Client: Here is my target, an AsnC/Lrp transcription regulator ligand binding domain-containing protein: MVKSCILVNCKLLKTKKVVDLAKKQPGVKQVFPVHGRWDIAISTDDLDLKSIAEIGMTIYKAEGVEIVETLVGYPEG

And here is the starting antibody Fv: VH: QVQLVQSGAEVKKPGASVKVSCKASGYTFTDYSMHWVRQAPGQGLEWVGWIRPYEGYTFYAQKFRGRVTMTRDTSISTAYMELSRLRSDDTAVYYCARDNERNEIYGWGFDPWGRGTLVTVSS VL: QAVLTQPPSVSGAPGQRVTISCTGSSSNIGADTEVHWYQQLPGTAPKLLIYENNKRSSGVPDRFSGSKSGTSASLAITGLQAEDEADYYCQSVDLNNKVEVFGGGTQLTVL

Predicted complex (target, then binder):
């Protein structure tokens, strides 16, 4: 079980719809728009890698989504 | 026309399993989530879970986790719901229902619904 | 113990207006999730009536309308007709548990 952060670029008119979709995904903790290179940042609960991949793939298929990058956290002692 | 055709009524004993089918026609089966909802006699609607037919991803209401399995066969546009370790309080009409929004998972309402499959669990 | 609370029954005479409430919480309707409404005639499957708060499904007359405010939603039926006698269910998403939730249902009687 690991933490993750999912970063999304999408068409401007689709940002709200993608945020709403992401909020509904099982295992998603927080979703918020961001400034900079990315449009949306998503934090997840501690999940197995299969569950993290399912979230990313679901968002990637959403209308207007252009890029999805998943950052998988490492545990810290 | 968009249509969901469900398998026929089942009578089961406690402890058995039941598998209900739902055949879709009139739309691209893999583009829409399929939901299962049950209704005990004289009671309201109870959501069981969803399946995404393209990927086979599933999510179940907490009450049913460990007893329900949702699958599909995309070659025949058919979704299945299997409920194991049946109890008398599992007696209900089981509906399949399509999510209303193409390429979404859930939360957009259900249209259409199947006609329902009565599952009776009795000794 | 439905997650969304509806009155168990409402009644009205032909031609009158009735409303059916649907009360949720901060984790569902109060988190700005969409509300949908179903009509279930006796012995039949539910039928989508209103989706996304206020949009009528195909073939639904304009005397059916929906609204949402705060943690609650409402279905209004004007010009009540005998054929409107049915059970009505609201539905939304609970964002804490990531599940679909239904109201307990409201039995509408036309007098």
């Amino acid at each position: 079980m690991v933490k993750s952060c999912i970063l999304v670029n999408c068409k401007l008119l689709k940002t709200k719809k993608v945020v709403d979709l992401a909020k509904k995904q099982p295992g998603v903790k927080q979703v918020f728009p961001v400034h900079g290179r990315w449009d949306i940042a998503i934090s997840t609960d501690d999940l197995d890698l299969k569950s993290i991949a399912e979230i990313g793939m679901t968002i990637y298929k959403a209308e207007g989504v252009e890029i999805v990058e998943t950052l998988v956290g490492y545990p810290e002692g | 026309q968009v249509q969901l055709v469900q398998s026929g009524a089942e009578v089961k004993k406690p402890g058995a399993s039941v598998k209900v089918s739902c055949k879709a026609s009139g739309y691209t089966f893999t583009d829409y989530s399929m939901h299962w909802v049950r209704q005990a006699p004289g009671q309201g609607l109870e959501w069981v879970g969803w399946i995404r037919p393209y990927e086979g991803y599933t999510f179940y209401a907490q009450k049913f986790r460990g007893r329900v399995t949702m699958t599909r066969d995309t070659s025949i546009s058919t979704a299945y719901m299997e409920l194991s370790r049946l109890r008398s309080d599992d007696t209900a009409v089981y509906y399949c229902a399509r999510d209303n929004e193409r390429n979404e998972i859930y939360g957009w309402g259900f249209d259409p619904w199947g006609r329902g499959t009565l599952v009776t669990v009795s000794s | 113990q439905a997650v969304l609370t509806q009155p168990p029954s409402v009644s009205g005479a032909p031609g009158q207006r009735v409303t059916i409430s649907c009360t949720g919480s901060s984790s569902n309707i109060g988190a700005d999730t969409e509300v949908h409404w179903y009509q279930q005639l006796p012995g039949t499957a539910p039928k989508l009536l209103i989706y996304e708060n206020n949009k009528r499904s195909s073939g639904v007359p304009d005397r059916f309308s929906g609204s949402k405010s705060g943690t609650s939603a409402s279905l209004a039926i004007t010009g009540l007709q005998a054929e409107d006698e049915a059970d009505y269910y609201c539905q939304s998403v609970d964002l804490n548990n990531k599940v679909e939730v239904f109201g307990g249902g409201t039995q509408l009687t036309v007098l």

How does it sit?

Consultant: The structures and binding effects we'll discuss all come from computation, not measurement. Numbering runs sequentially along each chain; antibody residues carry VH or VL, and the rest are the target's.

VH W50, VH F59 and VL K98 gather around P26 in a target loop. The neighboring helix offers K17 and K24, which form salt bridges with VH E101 and VL E34, respectively. CDR-H2 also reaches E54 and K61 on another helix.

Client: What does VL K98->G do? That CDR-L3 lysine hydrogen-bonds to the backbone of K23 and V28 and lies along K24, Q25 and P26.

Consultant: Computed binding goes down, and the antibody has no reliable placement. Glycine presumably cannot replace the long side chain that reaches the target's backbone.

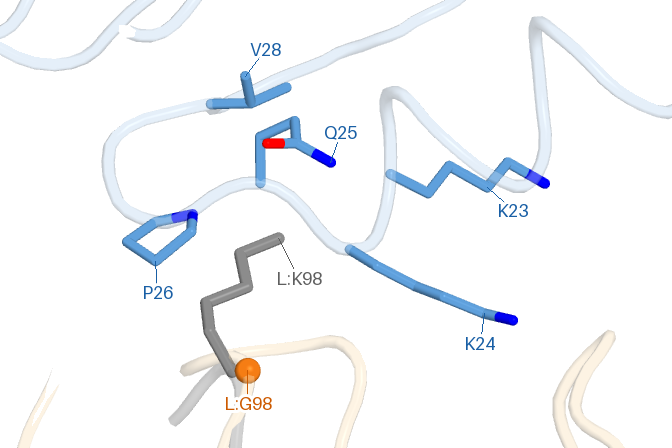
VL K98->G overlaid on the earlier pose near K23 to P26 and V28, with the old side chain gray, the new orange and target residues blue. These views use one predicted model apiece and draw its polar contacts as dashes; only those that persist from model to model count as bonds in the text.

Client: And VL V93->E, in the same loop? The valine just grazes K24.

Consultant: The calculation disfavors it, leaving the pose uncertain. An acid near lysine sounds attractive, but this spot may be too enclosed for a charge.

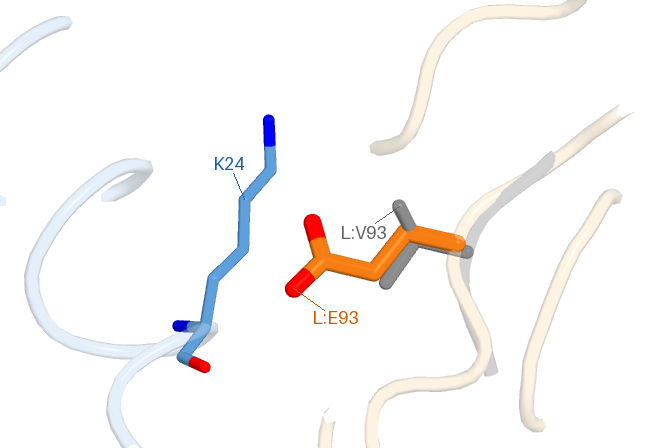
VL V93->E beside K24, overlaid on the earlier pose.

Client: What about VH Y57->N + VH W108->L + VL L95->D + VL K98->L? The tyrosine meets E54, the tryptophan brushes K24, the leucine rests on K24, and the lysine holds the target loop.

Consultant: That is a predicted loss, with no dependable pose. Removing the lysine's hydrogen bonds may contribute, but the mutations can't be judged separately.

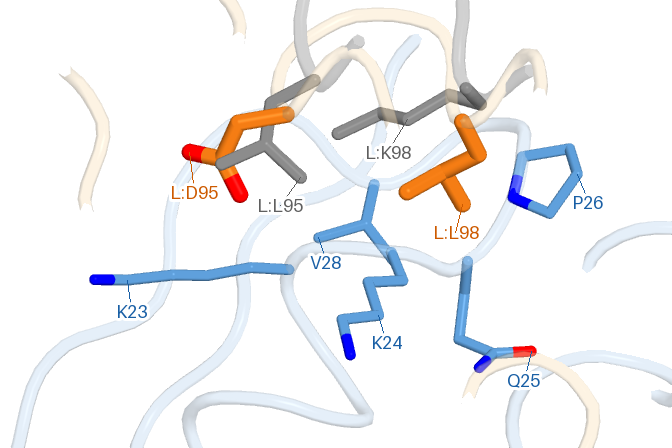
VL K98->L + VL L95->D on the earlier pose, with K23 to P26 and V28.

Client: Take VH W50->R + VH R52->G + VH Y54->F + VL E34->S. The tryptophan touches P26, the arginine is near K61, the tyrosine leans on K61, and the glutamate pairs with K24.

Consultant: Together they are expected to reduce affinity. The complex is too uncertain to show why, though losing the ring against P26 is one candidate.

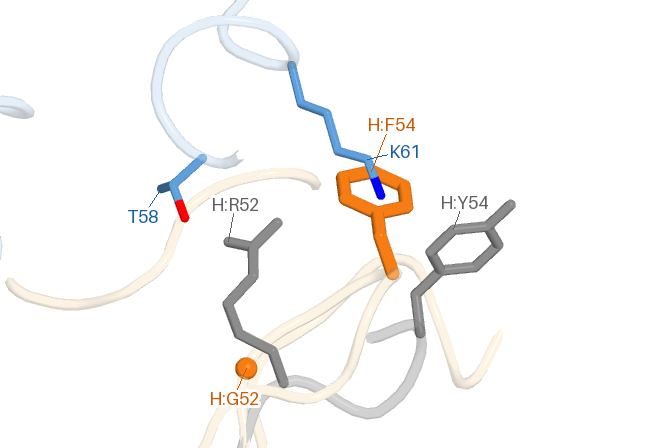
VH Y54->F + VH R52->G on the earlier pose, with T58 and K61.

Client: Suppose VL E34->R comes alone. Besides pairing with K24, that CDR-L1 glutamate sits near the similarly charged D20.

Consultant: Computed binding is essentially unchanged, so the start remains the working design. Arginine forms a salt bridge with D20 but sits near K24, probably trading one attraction and repulsion for another. Added CDR-H3 contacts with K17, L21 and K24 bring no net benefit.

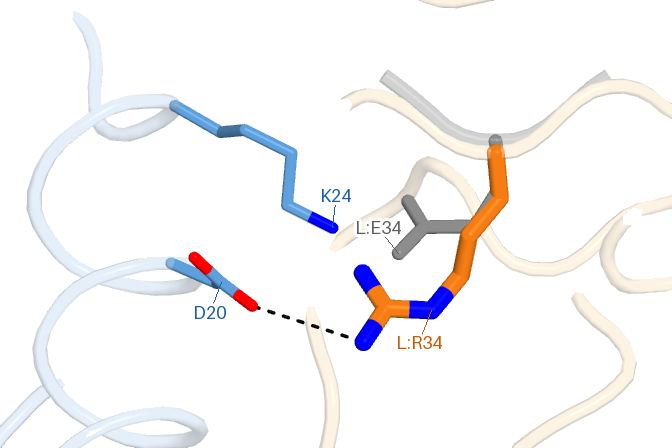
VL E34->R with D20 and K24.

Client: How about VH E104->K in CDR-H3? The glutamate only skims K17 and L21.

Consultant: It is disfavored by the calculation, and no clear pose emerges. A long, positive side chain may be unwelcome beside K17.

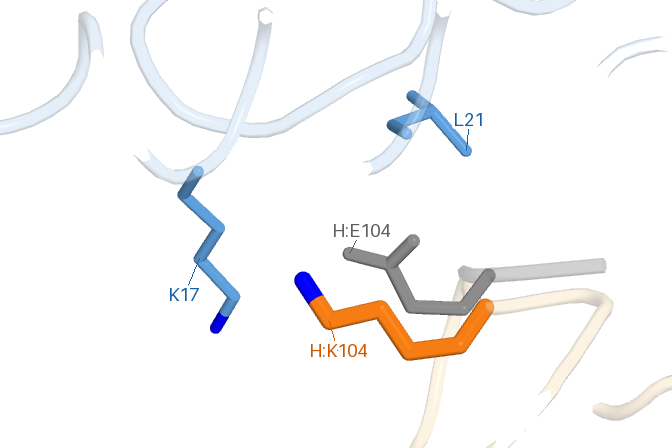
VH E104->K near K17 and L21, overlaid on the earlier pose.

Client: And VH Y57->K, where the CDR-H2 tyrosine lies against E54?

Consultant: Predicted binding falls. The placement is unreliable, so the cause is unclear, but simply offering E54 an opposite charge seems insufficient.

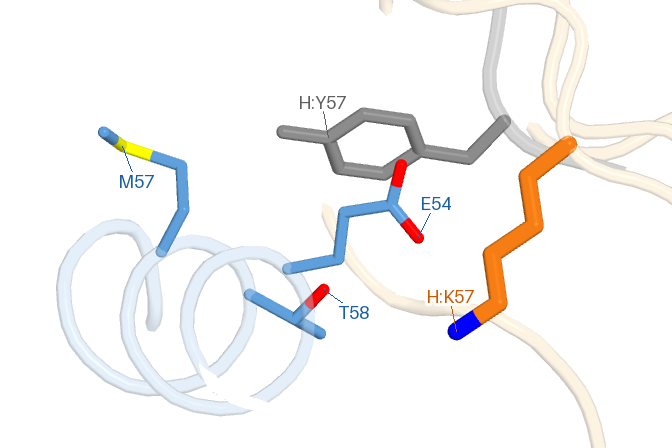
VH Y57->K with E54, M57 and T58.

Client: Consider VH R52->Y + VH I105->P + VH Y106->A + VL K98->Q. The arginine neighbors K61, the isoleucine touches Q25 and T58, the tyrosine hydrogen-bonds to K24's backbone, and the lysine holds the target loop.

Consultant: This design gives a predicted loss and no settled pose. Proline could distort CDR-H3, and glutamine lacks lysine's reach and charge, but neither effect is isolated.

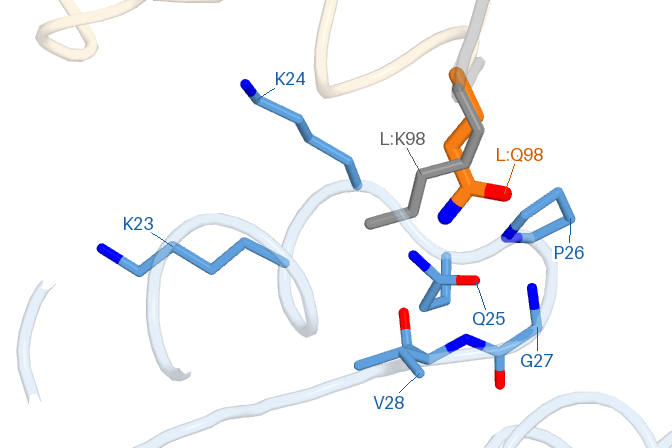
VL K98->Q on the earlier pose, beside K23 through V28.

Client: What happens with VH E104->G, replacing that glutamate at the edge of K17 and L21?

Consultant: Computed binding goes up sharply, and this becomes the working design. Glycine only grazes L21, but the pose shifts. VH R52 now hydrogen-bonds to Q25 and T58, and VH E101 pairs with K24, while VH I105 leaves T58 and VH Y106 leaves K24. Since glutamate and lysine both fare worse, a smaller or more flexible residue probably lets the antibody settle differently.

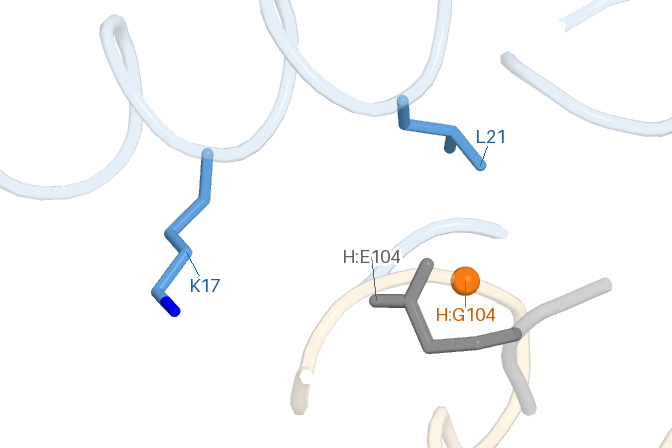
VH E104->G with K17 and L21.

Client: From there, what does VH W50->L do? The CDR-H2 tryptophan rests against P26.

Consultant: It brings a large predicted loss, with no trustworthy pose. Proline rings sit well on aromatic faces, which leucine lacks, so hydrophobicity alone seems inadequate.

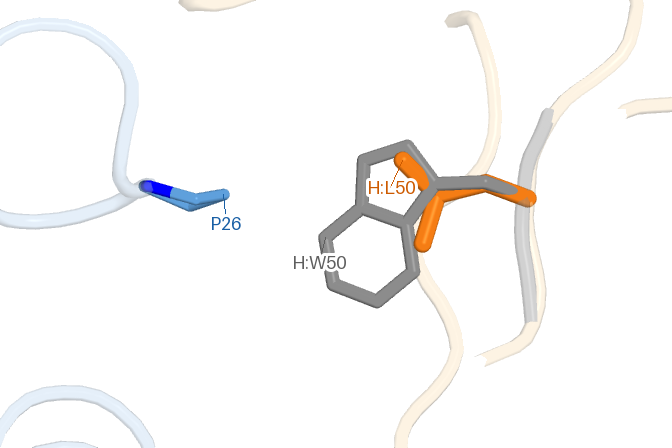
VH W50->L beside P26, overlaid on the earlier pose.

Client: And VL V93->D? In the working design, the valine sits snugly against K24.

Consultant: That is expected to reduce affinity greatly, and the placement becomes uncertain. Both acids fare poorly here, suggesting that the position meets the hydrocarbon part of K24 rather than its charged tip.

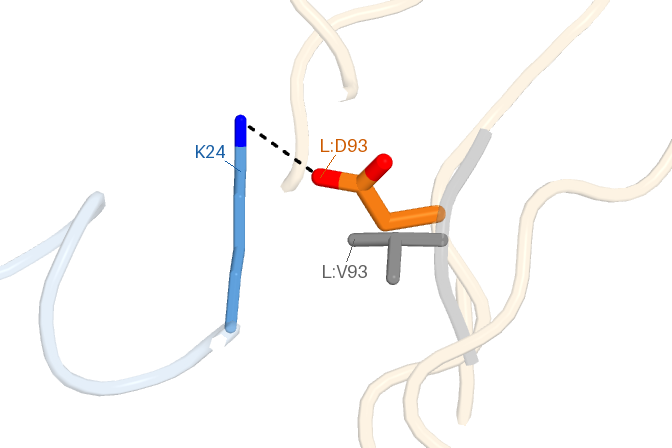
VL V93->D with K24.

Client: What about VH W50->Y, again at the contact with P26?

Consultant: The calculation strongly disfavors it and yields no reliable pose. Taken with leucine, this suggests that P26 needs tryptophan's broad double ring, and a smaller aromatic won't do.

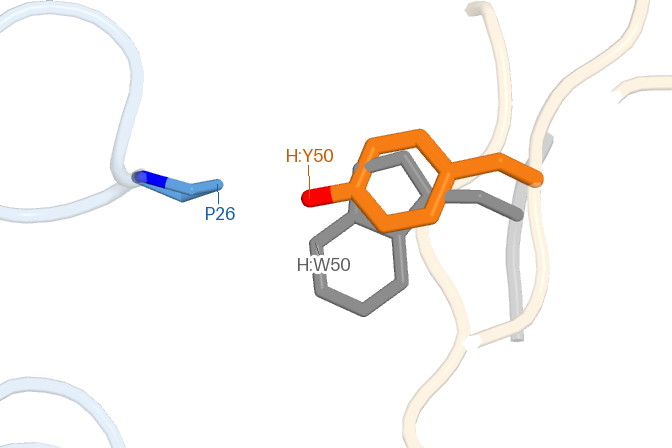
VH W50->Y with P26.

Client: How does VH G107->Y fare? That CDR-H3 glycine lightly brushes K17.

Consultant: Computed binding drops steeply. There is no dependable pose to interpret, but the loop may need glycine's small size or backbone freedom.

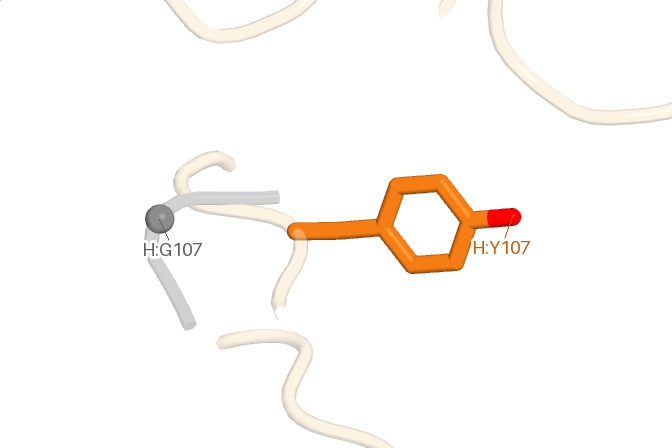
VH G107->Y overlaid on the earlier pose.

Client: And its neighbor, VH Y106->R? The tyrosine now makes only glancing contact with K14 and E63.

Consultant: The predicted loss is large, and the pose is unresolved. Such faint contacts hardly explain it; possibly the lysine-rich surface repels the added positive charge.

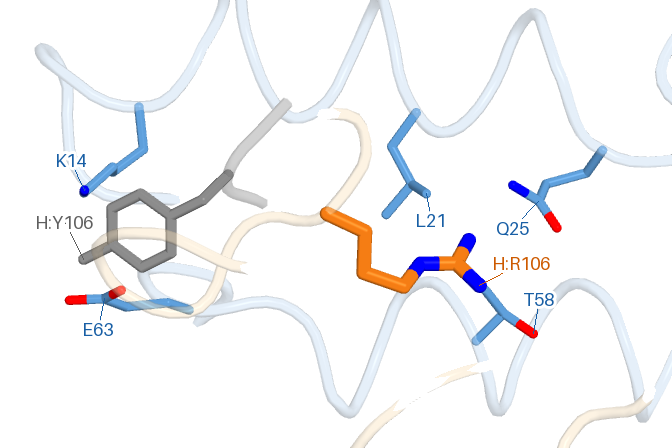
VH Y106->R on the earlier pose, with K14, L21, Q25, T58 and E63.

Client: What does VH Y57->N do alone? The tyrosine still lies against E54.

Consultant: It is expected to enhance affinity, and joins VH E104->G in the working design. Asparagine keeps the E54 contact, the pose shifts, and VH I105 comes away from K17, A62 and E63. Those contacts don't explain the gain.

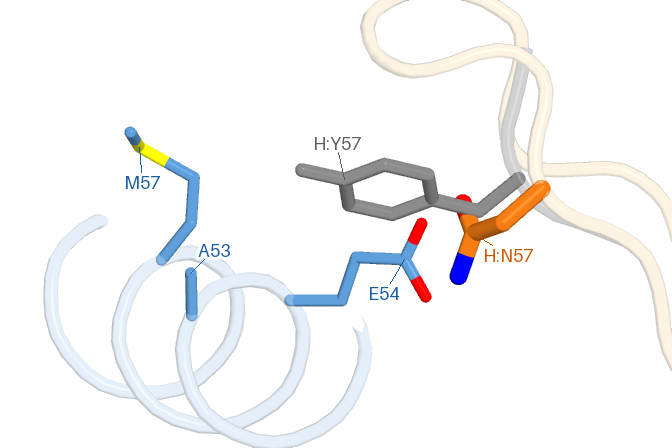
VH Y57->N with A53, E54 and M57.

Client: And VH F59->L? That CDR-H2 phenylalanine also leans on P26.

Consultant: Computed binding goes down a long way. Leucine still touches P26, but VL K98 no longer does. The aromatic ring probably helps organize the whole cluster around the proline.

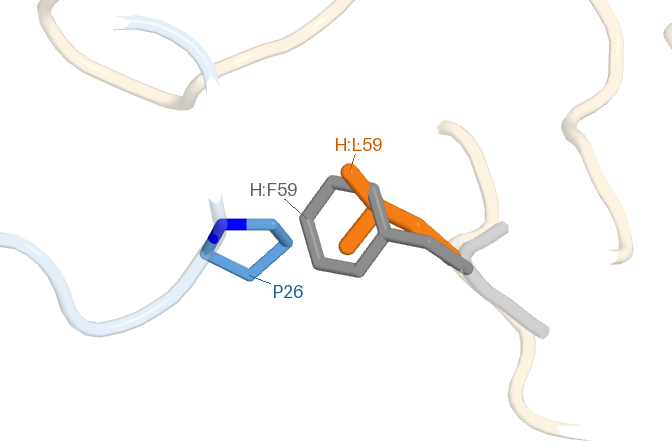
VH F59->L with P26.

Client: What about VH Y106->A? By now the tyrosine has no persistent target contact.

Consultant: Predicted affinity holds about level, and the working design keeps tyrosine. Alanine makes no lasting contact either. The ring seems dispensable, so the earlier loss more likely reflects what arginine introduces.

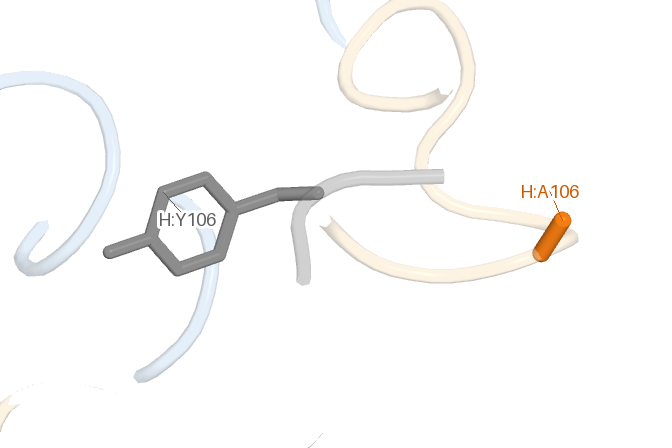
VH Y106->A, with the old binder overlaid on the new pose.

Client: Consider VH E55->S + VH N57->Y + VH Y106->S + VH W108->G. The glutamate touches M57, the asparagine touches E54, and neither CDR-H3 aromatic holds a steady contact.

Consultant: The combination is favored by the calculation and becomes the working design. In a shifted pose, VH S55 hydrogen-bonds to E54, while the restored VH Y57 hydrogen-bonds to S51 and lies against S51 and E54. VH R52 gains a salt bridge with E54, and VH N103 meets K61. VH S106 and VH G108 have no stable contacts.

Removing an acid near E54 plausibly helps this polar network form, though no single mutation can take the credit. Tyrosine's return suggests that the choice at VH position 57 may depend on its neighbors.

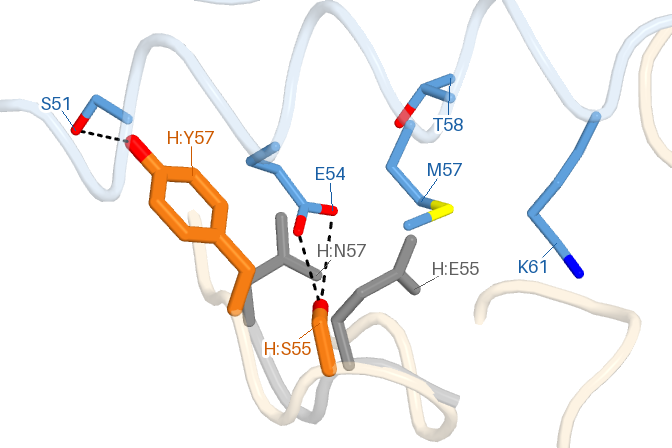
VH N57->Y + VH E55->S with S51, E54, M57, T58 and K61.

Client: Which design comes out best overall?

Consultant: That one, with predicted binding far above the start and a confidently modelled interface. Its net mutations are VH E55->S + VH E104->G + VH Y106->S + VH W108->G, giving: VH: QVQLVQSGAEVKKPGASVKVSCKASGYTFTDYSMHWVRQAPGQGLEWVGWIRPYSGYTFYAQKFRGRVTMTRDTSISTAYMELSRLRSDDTAVYYCARDNERNGISGGGFDPWGRGTLVTVSS VL: QAVLTQPPSVSGAPGQRVTISCTGSSSNIGADTEVHWYQQLPGTAPKLLIYENNKRSSGVPDRFSGSKSGTSASLAITGLQAEDEADYYCQSVDLNNKVEVFGGGTQLTVL

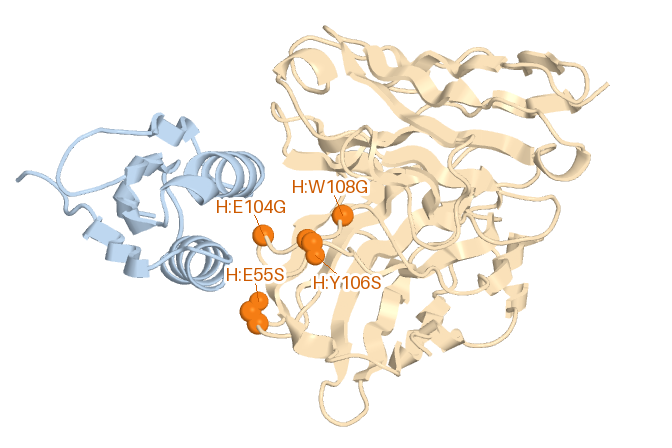
The final complex, with the target pale blue, the binder pale orange and side chains that differ from the start as orange spheres.

Client: So what does this target want from a binder?

Consultant: The predictions favor broad aromatics at VH W50 and VH F59 around P26, with VL K98 reaching the backbone of K23 and V28. They favor nonpolar contact with K24, supplied by VL V93 and VL L95. Acids find partners elsewhere: in the best model, VL D32 pairs with K16 and VL E52 with K17, although no mutation tests those pairs.

On the other helix, the favored arrangement has VH R52 linking E54 and T58 to Q25, VH S55 and VH Y57 donating or accepting hydrogen bonds, and VH Y54 covering M57. In CDR-H3, the predictions prefer glycine at VH positions 104 and 107 and tolerate a small residue at 106.

They argue against shrinking the aromatics around P26, replacing VL K98, putting an acid at VL position 93, or adding positive charge at VH positions 57, 104 or 106.